User: The target is a putative nickel-responsive regulator from Anaeromyxobacter sp.

Target sequence: MLERIGISLEDGLLEQFDKLIAEKGYVNRSEAIRDLIRDALVQRAFTESSGREERVAVVTLVYDHDSSSLAQKLAHIQHENHRAVVSALHVHMDPHNCLEVLVLRGRGKDVVAMGESLVATKGVKYGKLVPATAGHDLG

Starting nanobody, numbered sequentially like the target: QVQLVESGGGLVQSGDSLRLSCTASGRYFGAYRMGWYRQAPGKRRELVADIAGRYYTDYADSVKGRFTISRDNTKDTVYLQMNSLKPEDTAVYYCNASSYSGGTEYWGKGTQVTVSS

Modelled complex:
């Protein structure tokens, strides 16, 4: 059952939103808003730890392997938290770019905190934390 | 090896503010959940606030709305901003670093906070 709602936004914000959703290929505002709501619900469900339920997330990092201080910090985070690191894949893409993919498991807020710490380490060129979901809780 | 050093404690009057700092050397703070605990004479050490990552904070009910925890991993420093201090906030405040997955925990030596009425 679908419900119709009205939303009031400042003209400038709405203009920026319309440009963004057109760039992303959305047909209309309703589709884009639905996806934003689903993303927010996934994030909320992921970090709520009632019953201490375990969560899984994937972290992707791109960095220069030759930066020894960066590699040591990334290794330090993983070693101090080894119980949460399910697997790690390290790929030499070229002489100056390594891809590392980590699967993390634990309480949602701990997994997010670890992933954000890895991504935010100074020198990481690209980093992304992707929470896992089965999708059934999204309708 | 993580070495934690607290600072910013002291004697203040009821209603005043203090800012505690905790710094570390030797290890990257990004690996740890950081927290502040306190212990008043004759009482158990209790959690005051902790922070996982940059945004996931938790506070004791007695300090909610008055205290704010934050961290700066580039400086390996965690802060506790304590506003609207009360005499019952009098305690030794301890910095704590614990791994997110468990098993590793470090404590500072503590800093005294005394709030007079």
């Amino acid at each position: 059952m679908l419900e119709r709602i009205g939303i009031s936004l400042e003209d400038g914000l709405l203009e920026q939103f319309d440009k963004l959703i057109a760039e992303k290929g959305y047909v209309n505002r309703s589709e884009a808003i639905r996806d934003l709501i689903r993303d927010a619900l996934v994030q909320r469900a992921f970090t709520e730890s009632s019953g201490r339920e375990e969560r899984v997330a994937v972290v992707t990092l791109v960095y220069d392997h030759d930066s020894s201080s960066l590699a040591q910090k990334l290794a330090h985070i993983q070693h101090e938290n080894h119980r949460a690191v399910v697997s790690a894949l390290h790929v030499h893409m070229d002489p100056h770019n390594c891809l590392e993919v980590l699967v993390l498991r634990g309480r949602g807020k701990d997994v997010v905190a670890m992933g954000e710490s890895l991504v935010a380490t100074k020198g990481v060129k690209y980093g992304k934390l992707v929470p896992a979901t089965a999708g059934h809780d999204l309708g | 090896q993580v070495q934690l050093v607290e600072s910013g404690g002291g004697l203040v009057q009821s209603g005043d503010s203090l800012r505690l700092s905790c710094t570390a050397s030797g290890r990257y703070f990004g690996a740890y959940r950081m927290g502040w605990y306190r212990q008043a004479p004759g009482k158990r050490r209790e959690l005051v606030a902790d922070i996982a990552g940059r945004y996931y904070t938790d506070y004791a009910d007695s300090v909610k709305g008055r205290f704010t925890i934050s961290r700066d991993n580039t400086k390996d420093t965690v802060y506790l901003q304590m506003n609207s201090l009360k005499p019952e906030d009098t305690a030794v405040y301890y910095c704590n670093a614990s791994s997110y997955s468990g098993g590793t925990e470090y404590w500072g030596k503590g800093t005294q906070v005394t709030v007079s009425s």

Model: Every structure and effect on binding described here is a computed prediction, not a measurement.

User: What does A52L + Y55H do to the nanobody?

Model: In its CDR2 loop, Ala52 grazes target Lys109 and Ala113, and Tyr55 grazes target Glu116. The pair is predicted to be tolerated without gain, so the starting design remains the current lead. Leu52 rests against target Lys109, Asp110 and Ala113, apparently to little effect, while His55 stays peripheral.

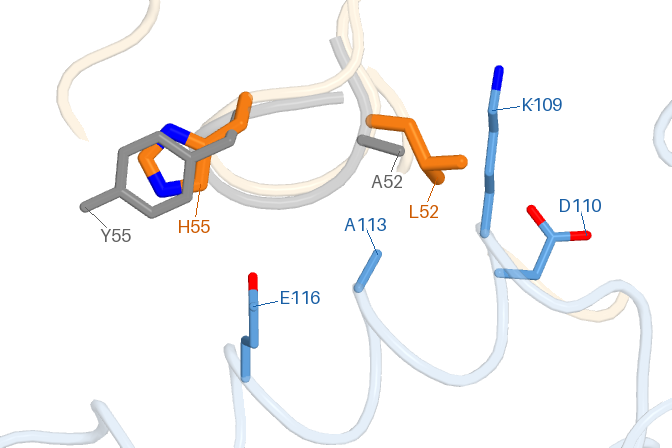
A52L + Y55H, with old side chains gray, new ones orange, and target Lys109, Asp110, Ala113 and Glu116 blue. Here and below, any dashes link polar atoms that lie close in one sampled model; the text follows the consensus of the predictions, so the two can differ.

User: And G30M + Y56L?

Model: The backbone of Gly30 in CDR1 hydrogen-bonds to target Ser117, while Tyr56 in CDR2 lies against target Thr47, Lys109 and Val112. This design comes out behind in the prediction. Met30 keeps the bond and adds packing, and binder Tyr28 gains a bond to target Thr121, but Leu56 loses target Thr47. These mixed changes leave the cause unclear.

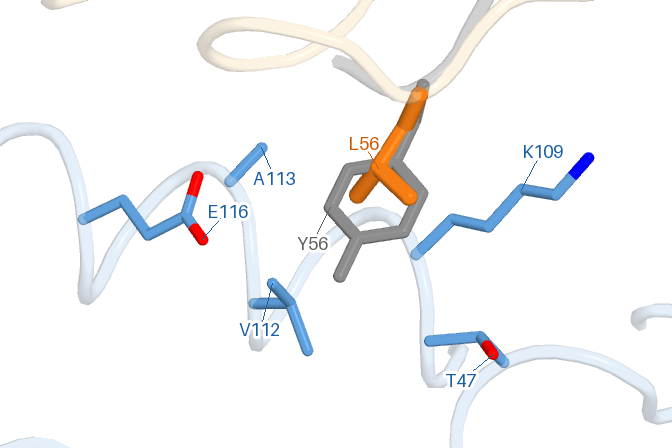
Y56L beside target Thr47, Lys109 and Val112.

User: What about Y32S + A52V?

Model: Tyr32 in CDR1 hydrogen-bonds to target His76 and Glu80, whereas Ala52 makes little contact. The edits are predicted to be severely damaging, leaving no reliable binding pose. Serine is probably too short to bridge those helix residues, though valine may contribute.

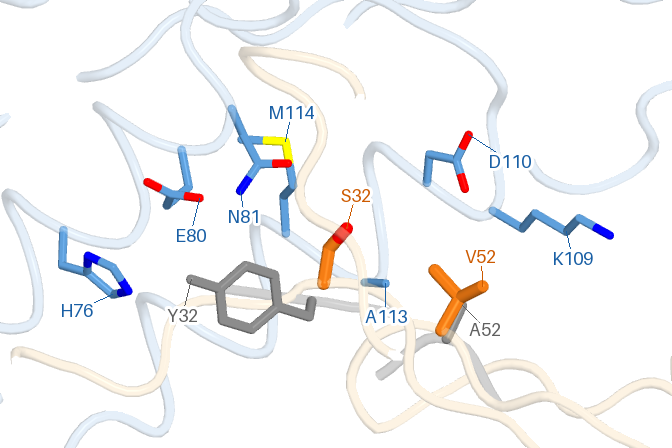
Y32S + A52V overlaid on the current lead's pose, near target His76, Glu80 and Ala113.

User: How does A31I + T104R fare?

Model: Ala31 in CDR1 nestles against target Ile77 and Glu80, its backbone bonded to target Asn81. Thr104 in CDR3 skims target Glu80. The pair is expected to reduce affinity sharply, and its placement is uncertain. Branched isoleucine may crowd the helix, but arginine's effect cannot be separated.

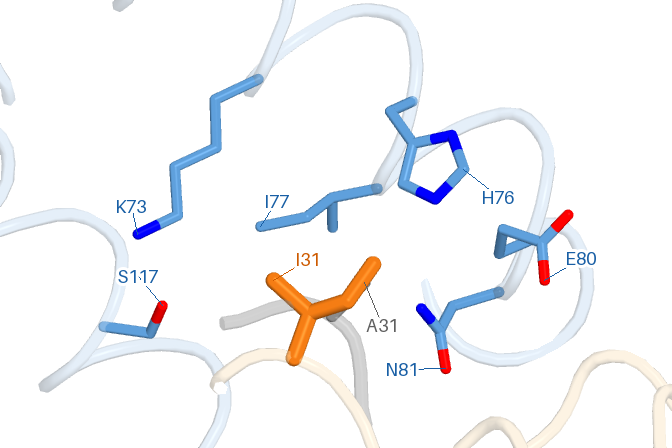
A31I beside target Ile77, Glu80 and Asn81.

User: What happens with Y55K + Y100R?

Model: Tyr55 sits at the margin, but Tyr100 in CDR3 packs against target Asn81, Asp110, Ala113 and Met114, with a backbone bond to that asparagine. The design falls far behind in the prediction, with no dependable pose. Charged arginine may be a poor substitute for a ring on this partly nonpolar patch.

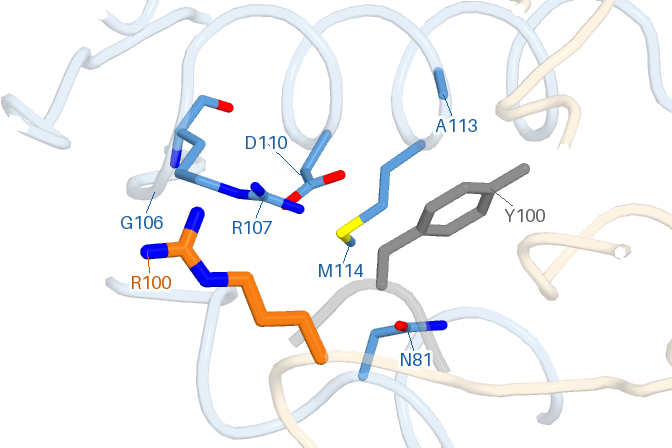
Y100R overlaid on the current lead's pose, near target Asn81, Asp110 and Met114.

User: And S99P + Y100N?

Model: Ser99 lightly contacts target Glu80 and Asn81, beside the patch that binder Tyr100 covers. These edits are predicted to impair binding greatly, and the complex is unresolved. Asparagine likely covers less surface than the ring, and proline could distort CDR3.

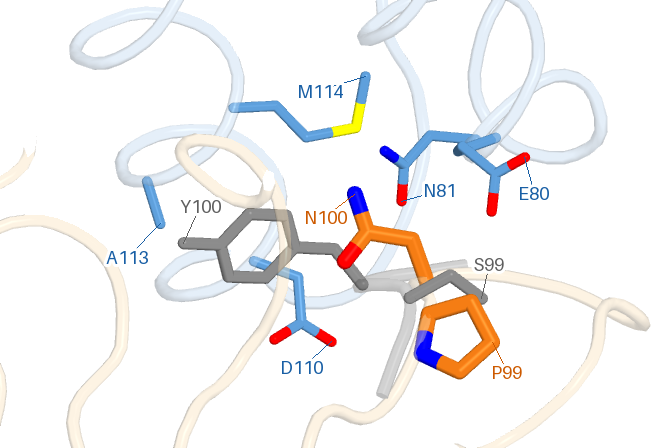
S99P + Y100N superimposed on the current lead's pose, with target Glu80, Asn81 and Met114.

User: What does A31F + Y56D do?

Model: Ala31 faces target Ile77 and Glu80, and Tyr56 meets target Thr47, Lys109 and Val112. The combination is predicted to be highly damaging, with no trustworthy placement. Both enlargements of Ala31 accompany large setbacks, suggesting limited room, although neither occurs alone.

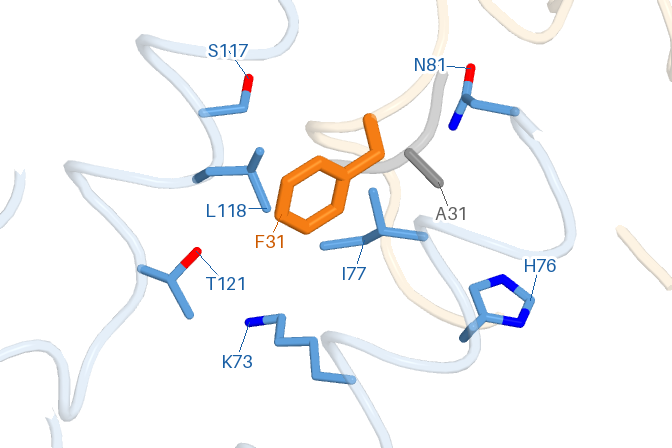
A31F among target His76, Ile77, Asn81 and Ser117.

User: How about Y28W + G30P?

Model: In CDR1, Tyr28 leans on target Lys73 and Ile77, and Gly30 bonds to target Ser117. The pair is expected to reduce affinity. Pro30 keeps that bond, Trp28 adds target His76, and binder Asp58 gains a salt bridge to target Lys109. However, binder Ala31 loses its packing against target Glu80 and its bond to target Asn81, perhaps because the loop shifts.

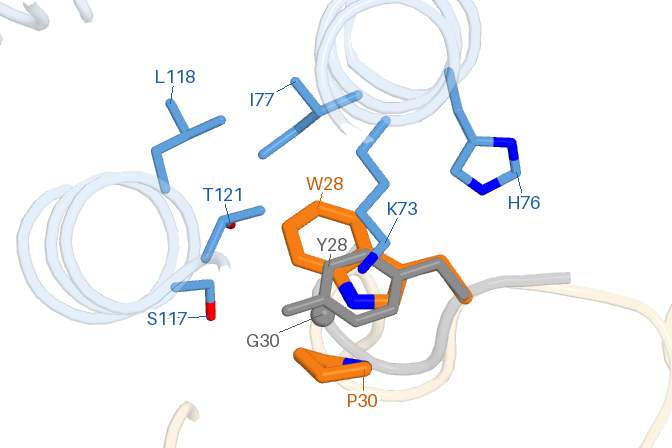
Y28W + G30P beside target Lys73, His76, Ile77 and Ser117.

User: What comes of Y32N + Y100H?

Model: Tyr32 bridges target His76 and Glu80, while Tyr100 covers the patch around target Met114. The design comes out far behind in the prediction, without a credible pose. Both replacements can form hydrogen bonds, but they probably lack tyrosine's reach and packing surface.

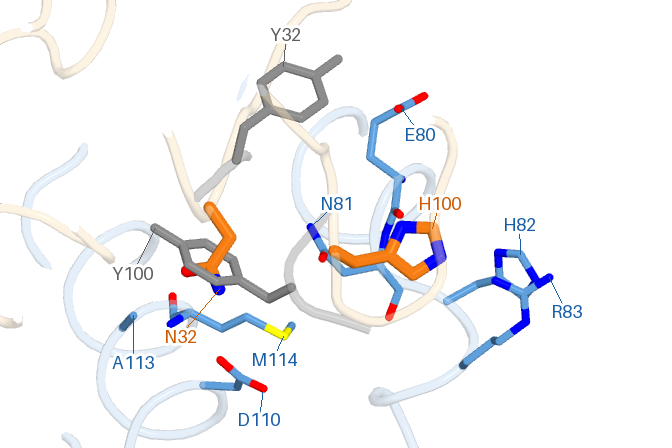
Y32N + Y100H overlaid on the current lead's pose, near target Glu80, Asn81 and Met114.

User: And R27L + S101Y?

Model: Arg27 in CDR1 hydrogen-bonds to target His76. Ser101 in CDR3 tucks against target Asn81, Arg83 and Ala84, its backbone bonded to the asparagine. A steep loss of affinity is expected, and no clear pose emerges. Leucine cannot form arginine's side-chain bond, and tyrosine may overfill serine's niche.

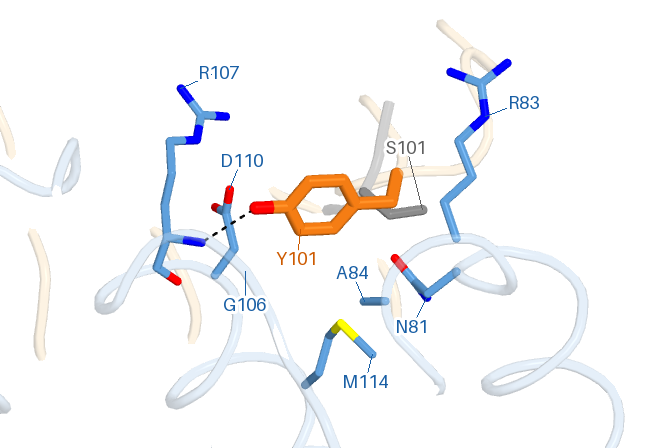
S101Y beside target Asn81, Arg83 and Ala84.

User: What about G53F + S101N?

Model: Gly53 in CDR2 just brushes target Ala113, and Ser101 occupies the niche by target Ala84. The edits are predicted to impair binding severely, leaving the new contacts unknown. Either larger side chain could cause crowding.

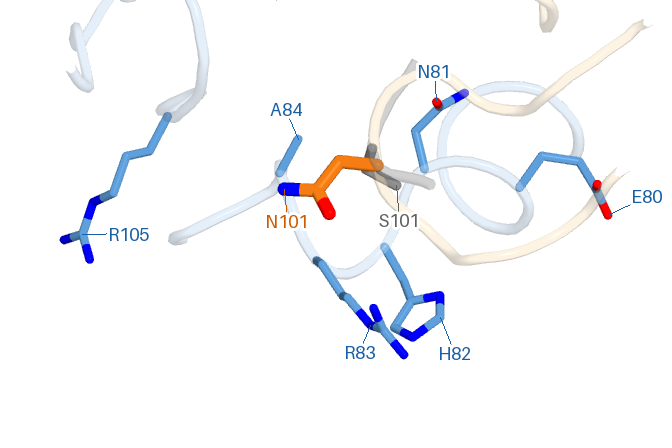
S101N near target Asn81, His82, Arg83 and Ala84.

User: How does G53N + T104V fare?

Model: Gly53 has only glancing contact with target Ala113, as does Thr104 with target Glu80. The pair is predicted to be advantageous, and both edits carry forward in the current lead. Asn53 hydrogen-bonds to target Glu116, while Val104 remains marginal. An amide donating to a carboxylate is the likelier explanation, though neither edit is isolated.

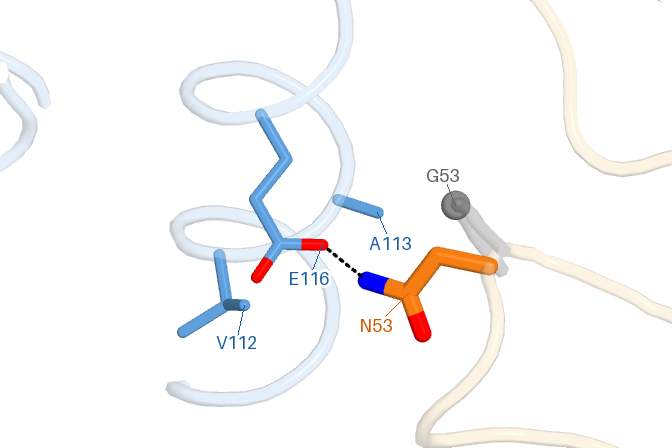
G53N beside target Val112, Ala113 and Glu116.

User: What does R33K + G102Y do to that design?

Model: Arg33 in CDR1 forms a salt bridge with target Asp110 but sits near the similarly charged target Arg107. Gly102 in CDR3 grazes target Arg83. The design comes out behind in the prediction. Lys33 makes no lasting contact, and Tyr102 bonds to target Asp110 instead. Binder Tyr100 and Ser101 lose packing against target Asp110 and Ala84, respectively, so the losses may outweigh the new bond.

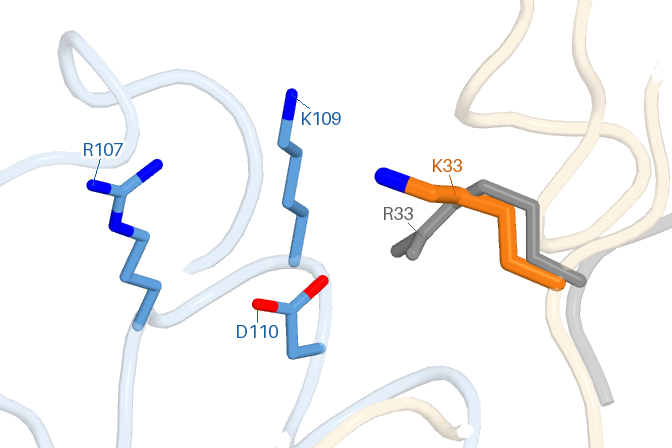
R33K near target Arg107, Lys109 and Asp110.

User: And Y32N + G103K?

Model: Tyr32 bonds to target His76 and Glu80, while Gly103 in CDR3 scarcely reaches target Arg83. The pair is predicted to be very damaging, with no settled pose. Each design replacing Tyr32 falls far back despite different partner edits, which suggests that this tyrosine matters.

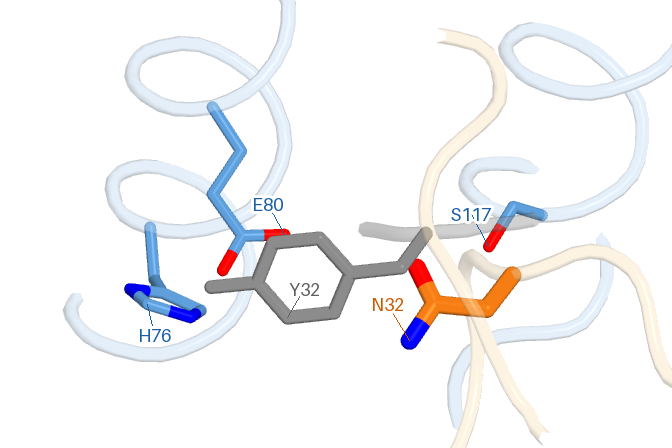
Y32N beside target His76, Glu80 and Ser117.

User: What happens with R33Y + Y56N?

Model: Arg33 pairs with target Asp110 close to target Arg107, and Tyr56 rests on target Lys109 and Val112. The edits are expected to enhance affinity, and this design becomes the current lead. Tyr33 hydrogen-bonds to target Asp110 and packs against it and target Ala113, while Asn56 makes little contact. Binder Ala31 gains target His76, and binder Tyr100 trades target Asp110 for Ser117. Tyrosine plausibly keeps a polar link while relieving charge repulsion, though Asn56 may share the credit.

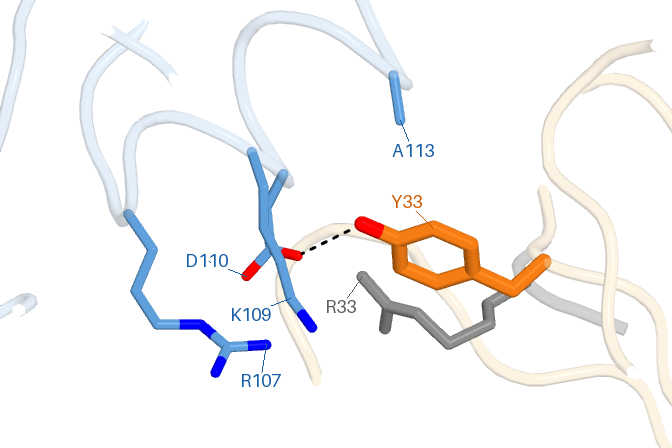
R33Y among target Arg107, Lys109, Asp110 and Ala113.

User: How about Y28E + Y100L?

Model: Tyr28 lies along target Lys73, His76 and Ile77, and Tyr100 covers target Asn81, Ala113, Met114 and Ser117. The design is predicted to impair binding heavily and cannot be placed reliably. Removing both rings probably sacrifices broad packing that glutamate and leucine cannot restore.

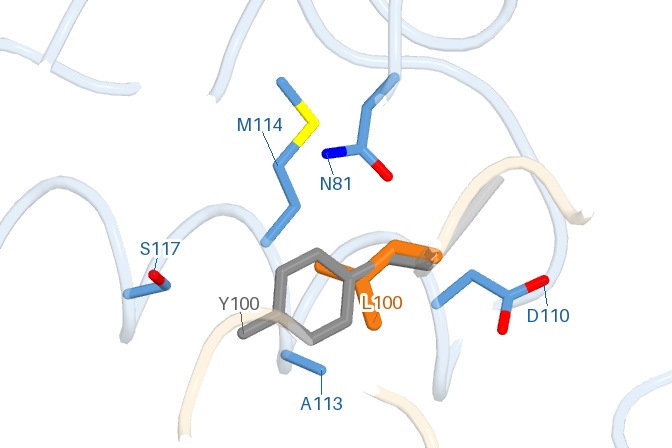
Y100L beside target Asn81, Ala113, Met114 and Ser117.

User: Which design is best overall?

Model: The one carrying R33Y + G53N + Y56N + T104V comes out far ahead of the start in the prediction, with a confidently modelled interface.

Its sequence: QVQLVESGGGLVQSGDSLRLSCTASGRYFGAYYMGWYRQAPGKRRELVADIANRYNTDYADSVKGRFTISRDNTKDTVYLQMNSLKPEDTAVYYCNASSYSGGVEYWGKGTQVTVSS

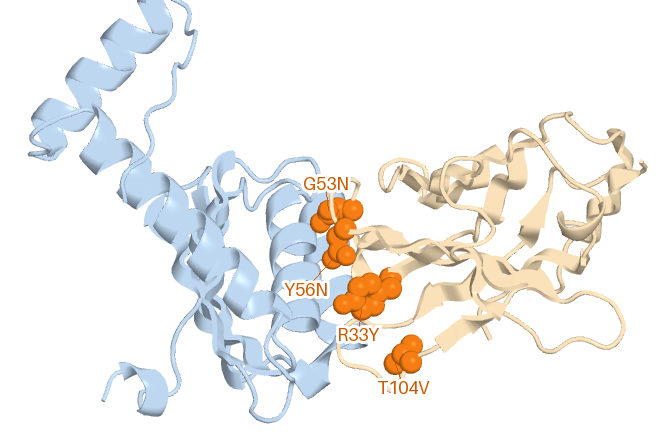
The final complex, with the target pale blue, the nanobody pale orange and the changed side chains as orange spheres.

User: What does this target want from a binder?

Model: The predictions favor tyrosines spread across its helices: Tyr28 against target Lys73, His76 and Ile77, Tyr32 bonding to target His76 and Glu80, and Tyr100 over target Asn81, Ala113 and Met114. They also favor small residues at binder positions 30, 31 and 101, where the backbone itself bonds to target Ser117 or Asn81.

Neutral hydrogen-bond donors appear to suit target Asp110 and Glu116, which binder Tyr33 and Asn53 engage. Target Glu80 also takes a salt bridge from binder Arg27 and a hydrogen bond from binder Tyr106. Binder positions 52, 55, 56 and 104 each accept at least one substitution.

Because the edits come in pairs, single-position lessons remain inferences. The predictions argue most strongly against replacing binder Tyr32 or Tyr100 and against enlarging binder Ala31 or Ser101, and more moderately against replacing binder Gly30.